The starting design is a nanobody that rests on a largely helical face of the bacterial ribonuclease VapC. Structures and binding throughout are predicted computationally, with no experimental measurement.

Target sequence: MSWLLDTNVLSEPHQRTPNRKVMDWLDAQPEAEMFVCAITLGELQSGAARLPEGPKRRRLLNWLNNDLRQRFAGRILPVDERVSLAWGNLLAANWRQPLPTVDSLIAATALAHGLTLATRNTQDMARTGASLFNPWEE

Starting nanobody: EVQLVESGGGLVQPGGSLRLSCTASGMLLFIISMGWYRQAPGNQRELAATIKGYRDTNYADSVKGRFTISRDKNTVYLQMNSLKPEDTAVYYCHLSRLAGGLDEVDYWGQGTQVTVSS

Predicted complex (target, then binder):
């Protein structure tokens, strides 16, 4: 099974007390079956860039740009034509109650590539029709 | 719990080569750096080589040009060429990562002995 990892899943390992179910799930998955949306890199960059200047900000930015991006090379999915068309269909299906833009782009990426979206926020994604998995819950 | 498992140490003649490896357990996101420190008898532990990300390397002056550090995901390697008796030490794998609310956390291996002697 192939996974699209949301920001909250990618961030769990550095929490003070990481959730054991999430860590066990991450450890059980073949890394080659894990994908990251390019938009999620933007969310990580924004979160790091909002930290005060200092060692923590520099470490997080260095990790993002010099470790994560290389580790997931070939498995970082862009918002390309295929994703954009899936996104357009998703927006049209939710015209009366618009989806948040970032969430809808991530869901469209999962739909376009036939991936299951691993995320803590399954409620926010429920209207997208993407296959969802919450590793905090069973 | 992160565990570091080293291998590749041993006895070698001067001018010889060894390749150390160290693998960290589990899928570790947020690795800041991996590296090797060494401790000869009676001395303090000192840096031999570190790598941040996959390409940002740093070497002690005493090993520059002879040692090469590289990384593949959770595994770090140290290629040691042109070994000298002065390189005799216990070599410790070191890993630092972001954890615990963006704090840097350090992990150390148990050490592997490198002995350069005729």
């Amino acid at each position: 099974m192939s996974w699209l990892l949301d920001t909250n899943v990618l961030s769990e390992p550095h929490q003070r007390t990481p959730n054991r179910k999430v860590m066990d799930w991450l450890d059980a998955q073949p890394e080659a079956e894990m994908f990251v949306c390019a938009i999620t890199l933007g969310e990580l960059q924004s979160g790091a860039a909002r930290l005060p200047e200092g060692p923590k900000r520099r470490r997080l930015l260095n990790w993002l740009n010099n470790d994560l991006r290389q580790r997931f090379a070939g498995r970082i999915l862009p918002v390309d034509e295929r994703v954009s068309l899936a996104w357009g269909n998703l927006l049209a299906a939710n015209w009366r109650q618009p989806l948040p833009t970032v969430d809808s782009l991530i869901a469209a990426t999962a739909l376009a590539h036939g991936l299951t979206l691993a995320t803590r926020n399954t409620q926010d994604m429920a209207r997208t029709g993407a296959s969802l998995f919450n590793p905090w819950e069973e | 719990e992160v565990q570091l498992v080293e291998s590749g140490g041993g006895l070698v003649q001067p001018g010889g080569s060894l390749r150390l490896s160290c693998t960290a357990s589990g899928m570790l996101l947020f690795i800041i750096s991996m590296g090797w420190y060494r401790q000869a008898p009676g001395n303090q532990r000192e840096l031999a080589a570190t790598i941040k990300g996959y390409r940002d390397t740093n070497y002690a002056d005493s090993v520059k040009g002879r040692f090469t550090i590289s990384r593949d995901k959770n595994t770090v390697y140290l290629q040691m060429n042109s070994l000298k008796p002065e390189d005799t030490a216990v070599y410790y794998c070191h890993l630092s990562r972001l954890a615990g609310g963006l704090d840097e956390v350090d992990y150390w291996g148990q050490g592997t002995q490198v002995t350069v002697s005729s």

Numbering is sequential along each chain, not an antibody scheme. In CDR1, the binder's F30 sits among target L10, H14, L60 and W63, with M27 and L29 covering neighboring residues. In CDR2, Y54 lies against target D67 and Q70. CDR3 brings L98 and L102 against the stretch from target L51 to L60, while binder D103 and E104 form salt bridges with target K56 and R59, respectively. All mutations below are in the binder.

## Candidate 1

Y54->R + G100->E gives a poorer predicted binder than the start and is dropped. Y54 lay against target D67 and Q70, and CDR3's G100 grazed target H14, Q15 and R16. The candidate cannot be placed reliably, so contacts do not explain the result.

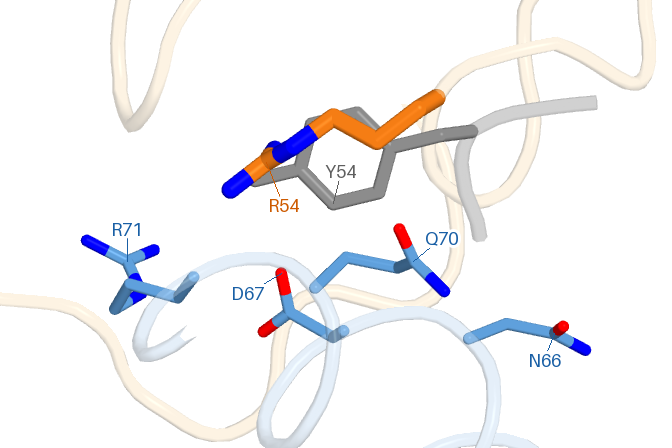
Y54->R near target N66, D67, Q70 and R71, with the old side chain gray, the new one orange and target residues blue. These views use one predicted model apiece and draw its polar contacts as dashes; the discussion ignores those that don't recur across predictions.

## Candidate 2

L28->T + F30->Y is computed to be strongly favorable and becomes the best design so far. T28 preserves a backbone hydrogen bond to target R71. Y30 keeps its ring against target H14 and W63, trades contact with L60 for P13, and hydrogen-bonds to the L10 backbone. Nearby, binder L29 gains a backbone hydrogen bond to target W63. The tyrosine hydroxyl plausibly anchors the loop, although neither mutation is isolated.

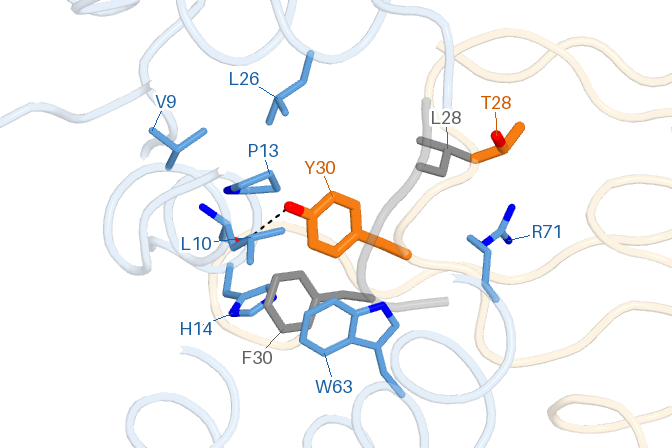
L28->T and F30->Y with target L10, P13, H14, W63 and R71.

## Candidate 3

With I31->L + L102->N, predicted binding is much poorer, and both are discarded. CDR1's I31 was peripheral, whereas L102 nestled against target H14, K56 and L60. The new pose is uncertain, but a polar amide may be ill suited to that partly hydrophobic site.

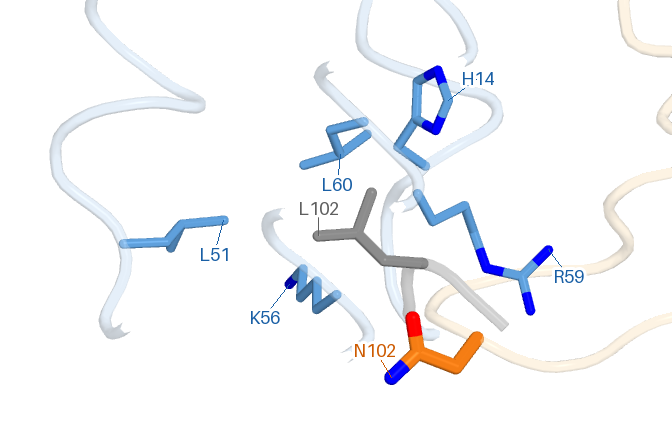
L102->N among target H14, L51, K56, R59 and L60.

## Candidate 4

A99->G + E104->V, both in CDR3, yields a better predicted binder and is carried forward. Position 99 still only brushes target P13 and H14. Valine lies against target R59 as glutamate did, the latter's salt bridge being already absent in the best design so far. These similar contacts leave the gain unexplained, though glycine may let the loop settle more easily.

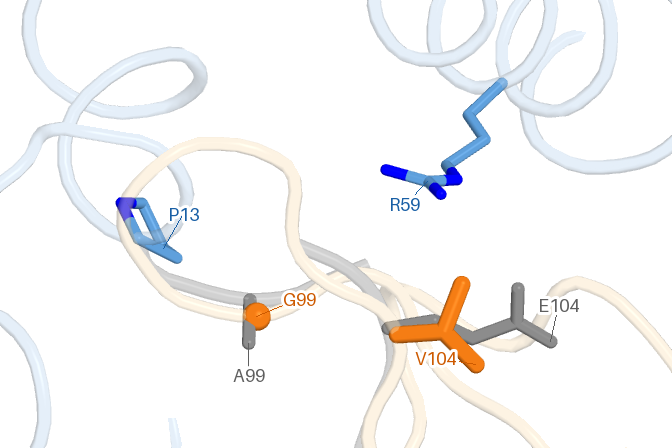
A99->G and E104->V beside target P13 and R59.

## Candidate 5

G99->Y + G100->T is computed to be very unfavorable and is not kept. Y99 hardly reaches the target. T100 meets target R16 and P18, but gives up the main-chain hydrogen bond that G100 made with P13. This turn may need the conformational freedom of glycine.

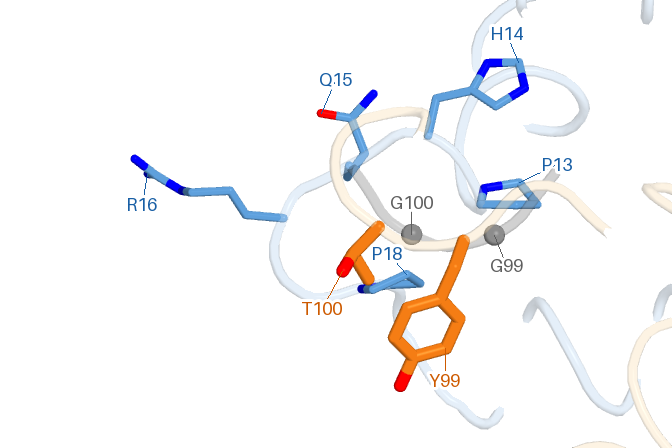
G99->Y and G100->T along target P13 to R16 and P18.

## Candidate 6

L29->N + Y30->L makes a far poorer predicted binder, and the best design so far stands. L29 lay against target E31, M34 and F72, while Y30 bonded to the L10 backbone and covered P13 and W63. No dependable pose emerges, perhaps because CDR1 loses a hydrophobic side chain and its hydroxyl-bearing ring together.

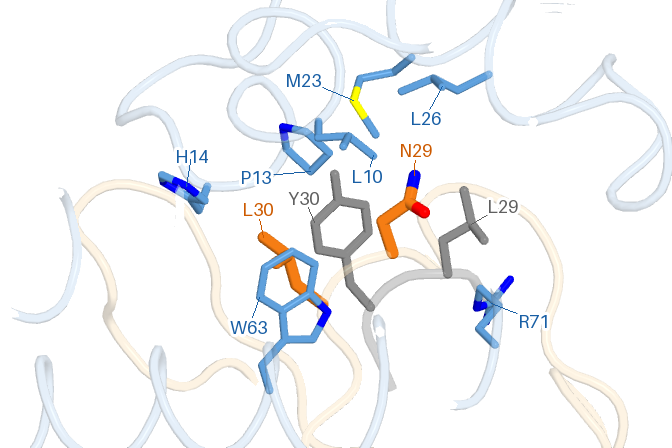
L29->N and Y30->L near target L10, P13, H14, W63 and R71.

## Candidate 7

The combination S33->A + G53->S + G101->D is computed to be favorable, and all three are retained. CDR1 position 33 has no stable target contact either way, and S53 in CDR2 now rests against target N66. D101 keeps the glycine's backbone bonds to target H14, Q15 and K56 and adds a salt bridge to K56. That charge pairing is a likely contributor, though not tested alone.

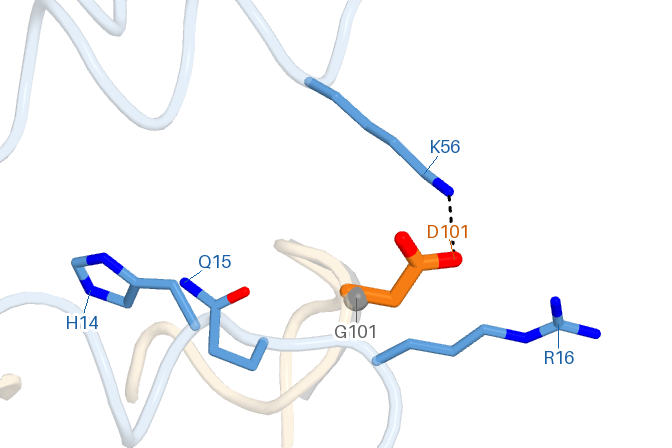
G101->D with target H14, Q15, R16 and K56.

## Candidate 8

I31->L + L98->F + D101->N is a poorer predicted binder and is set aside. Position 31 remains marginal. F98 touches target H14, R59 and W63 but loses the leucine's contact with L60. N101 keeps the backbone bonds and reaches target R16, yet cannot form the K56 salt bridge, which passes to binder D103. Either loss could matter.

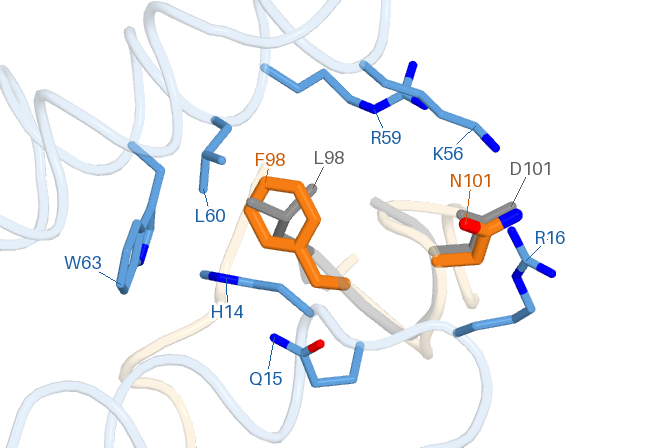
L98->F and D101->N among target H14, Q15, R16, K56, R59, L60 and W63.

## Candidate 9

Y30->R + I32->F + D101->P is computed to be highly unfavorable, so none is adopted. Y30 and I32 both lay against target W63, and D101 bonded to the H14–Q15 backbone and K56. The resulting placement is unreliable. Possible reasons include a charge entering a hydrophobic site and proline's lack of a backbone NH.

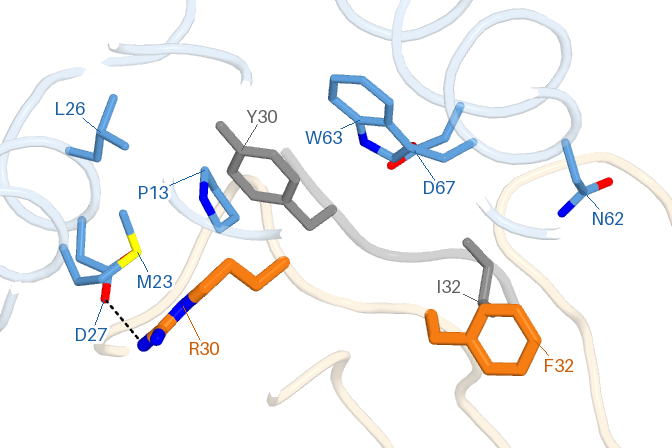
Y30->R and I32->F near target P13, M23, L26, N62, W63 and D67.

## Candidate 10

After Y30->S + D101->Y, the design is a much poorer predicted binder, and both are rejected. Serine only skims target P13, H14 and W63 and misses the L10 backbone, suggesting that a hydroxyl needs the ring's reach and bulk. Y101 gains a hydrogen bond to target R16 but loses the K56 salt bridge and the main-chain pairing with H14 and Q15.

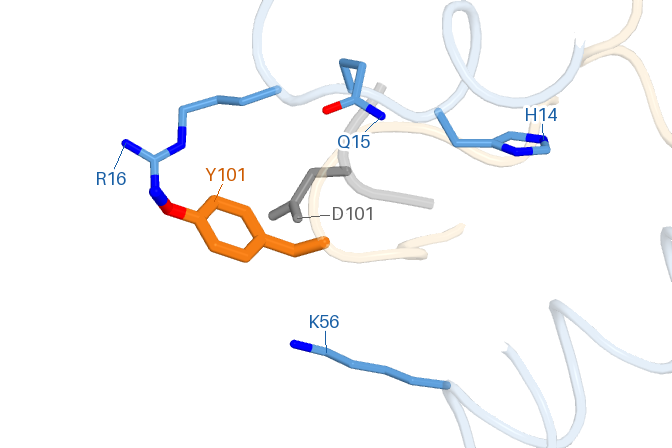
D101->Y beside target H14, Q15, R16 and K56.

## Candidate 11

Y54->F + V104->F gives a better predicted binder, now the best design so far. Y54 touched target Q70 and hydrogen-bonded to target R71, whereas F54 lies flush against both. F104 contacts target R59 as valine did, and binder D103 gains a salt bridge to that arginine. Aromatic rings can pack well along long polar side chains, which may help here.

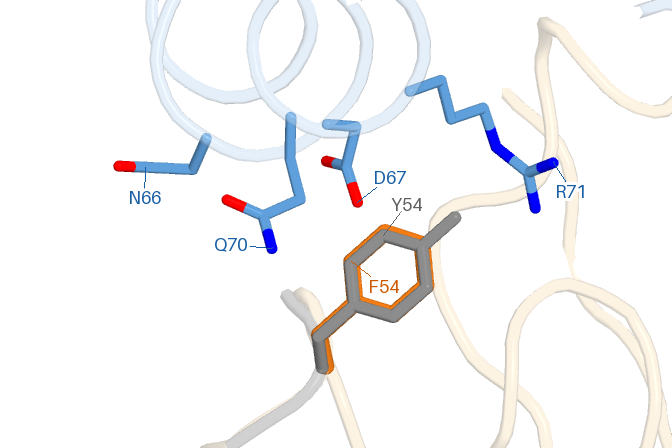
Y54->F with target N66, D67, Q70 and R71.

## Candidate 12

L29->M + F54->R is computed to be markedly unfavorable and goes no further. M29 reproduces the leucine's contacts with target E31, M34, F72 and W63. R54 loses the ring's hold on target Q70 and R71 and finds no lasting partner. Repulsion from target R71 would fit both this result and candidate 1, though each includes a second mutation.

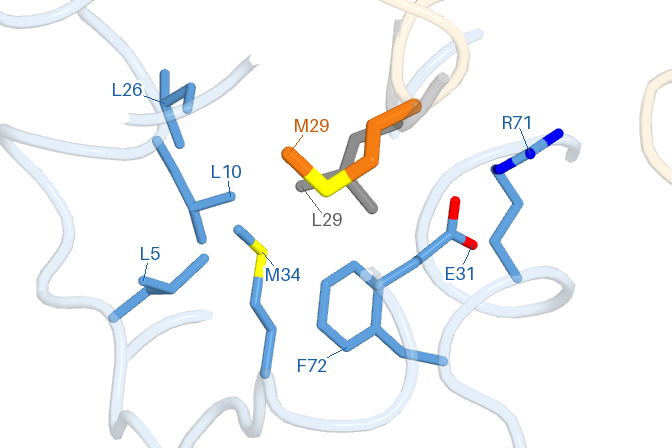
L29->M among target L5, L10, L26, E31, M34, R71 and F72.

## Candidate 13

T57->K + F104->V leaves predicted binding essentially unchanged, and the best design so far is kept. CDR2 position 57 stays clear of the target. V104 still meets target R59, although binder D103 loses its salt bridge there. This suggests that neither the ring at 104 nor that bridge is essential, and that F54 may account for the gain in candidate 11.

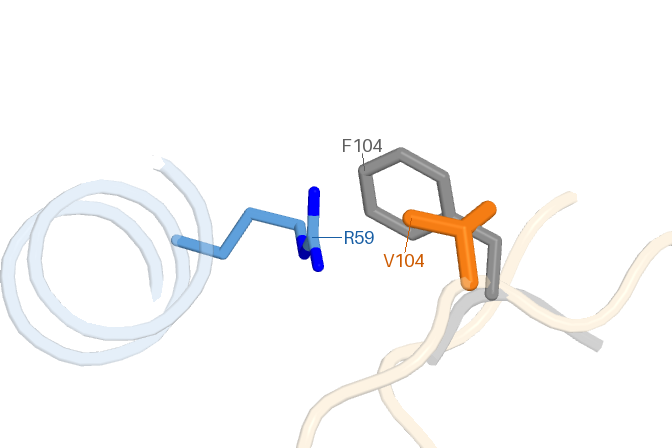
F104->V beside target R59.

## Candidate 14

Y30->F + F104->E produces a far poorer predicted binder and is abandoned. F30 remains against target P13 and W63 but loses H14 and the hydrogen bond to the L10 backbone. E104 touches target R59 without forming a salt bridge. Both restore starting residues, and the result mirrors candidates 2 and 4 without separating the two effects.

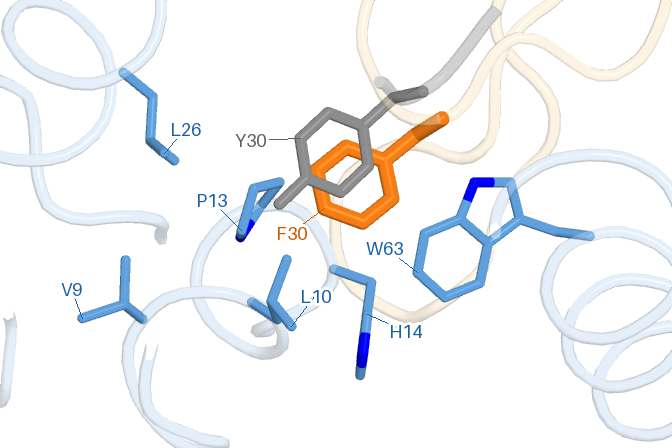
Y30->F with target V9, L10, P13, H14, L26 and W63.

## Candidate 15

G26->D + G100->L + F104->W is computed to be strongly unfavorable and is not taken forward. CDR1's G26 lay just within reach of target D27, G100 bonded to the P13 backbone, and F104 rested against R59. Without a trustworthy pose, repulsion between the aspartates and crowding of CDR3 are only conjectures.

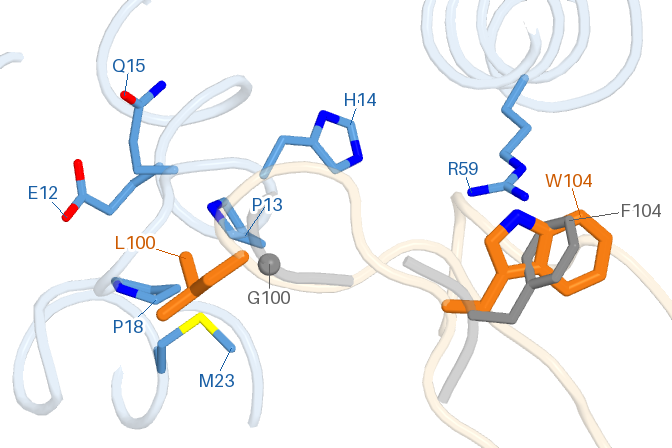
G100->L and F104->W laid onto the earlier design's pose, near target E12 to Q15, P18, M23 and R59.

## Candidate 16

L98->Y + L102->G results in a much poorer predicted binder, and neither is kept. Both leucines touched target H14 and L60, with L98 also reaching R59 and W63, and L102 reaching K56. The candidate's position is poorly defined. Enlarging one side chain and removing the other probably spoils their shared fit.

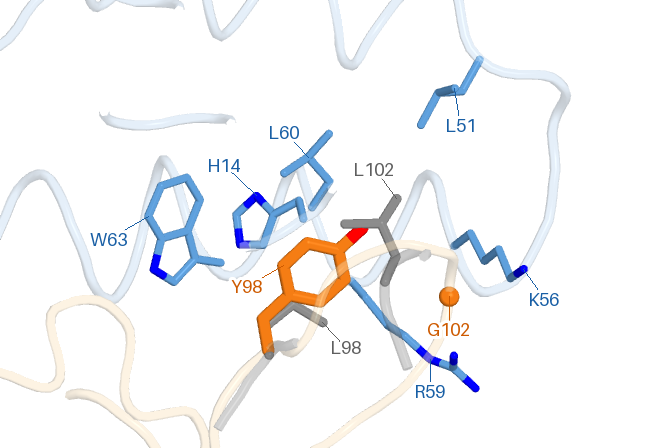
L98->Y and L102->G laid onto the earlier design's pose, among target H14, L51, K56, R59, L60 and W63.

## Final design

Candidate 11 is the best overall and a far better predicted binder than the start, with a confidently modelled interface. It carries L28->T + F30->Y + S33->A + G53->S + Y54->F + A99->G + G101->D + V104->F, where the valine had itself replaced E104.

Final sequence: EVQLVESGGGLVQPGGSLRLSCTASGMTLYIIAMGWYRQAPGNQRELAATIKSFRDTNYADSVKGRFTISRDKNTVYLQMNSLKPEDTAVYYCHLSRLGGDLDFVDYWGQGTQVTVSS

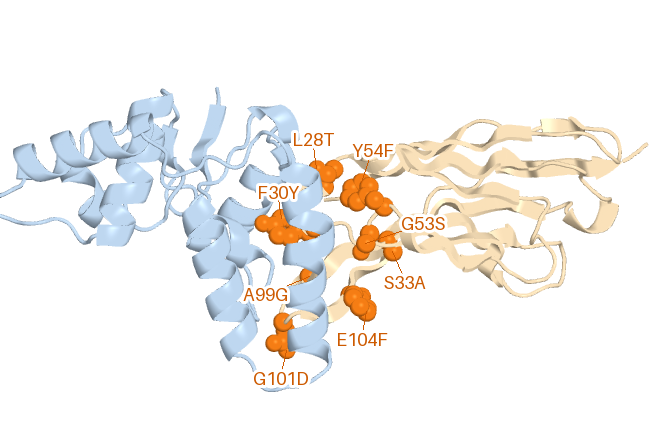
The final complex, with the target pale blue, the binder pale orange and side chains that differ from the start as orange spheres.

## What the target favors

The predictions favor a hydrophobic core around target P13, H14, L60 and W63, edged by backbone hydrogen bonds. Binder position 30 does best as tyrosine, which covers this surface and reaches the target L10 backbone. A nonpolar residue at 29 suits target M34 and F72, and leucines at 98 and 102 fit against target L60. Glycines at 99 and 100 appear to let CDR3 follow the target's P13–Q15 backbone, with aspartate at 101 pairing with target K56. At the rim, phenylalanine at 54 suits target Q70 and R71, and valine or phenylalanine at 104 suits target R59.

Because mutations were tested in groups, these preferences are inferences. The predictions argue against replacing Y30 or D101, adding bulk at 99 and 100, putting arginine at 54, and placing polar or very small residues at 98 or 102 where the leucines now pack.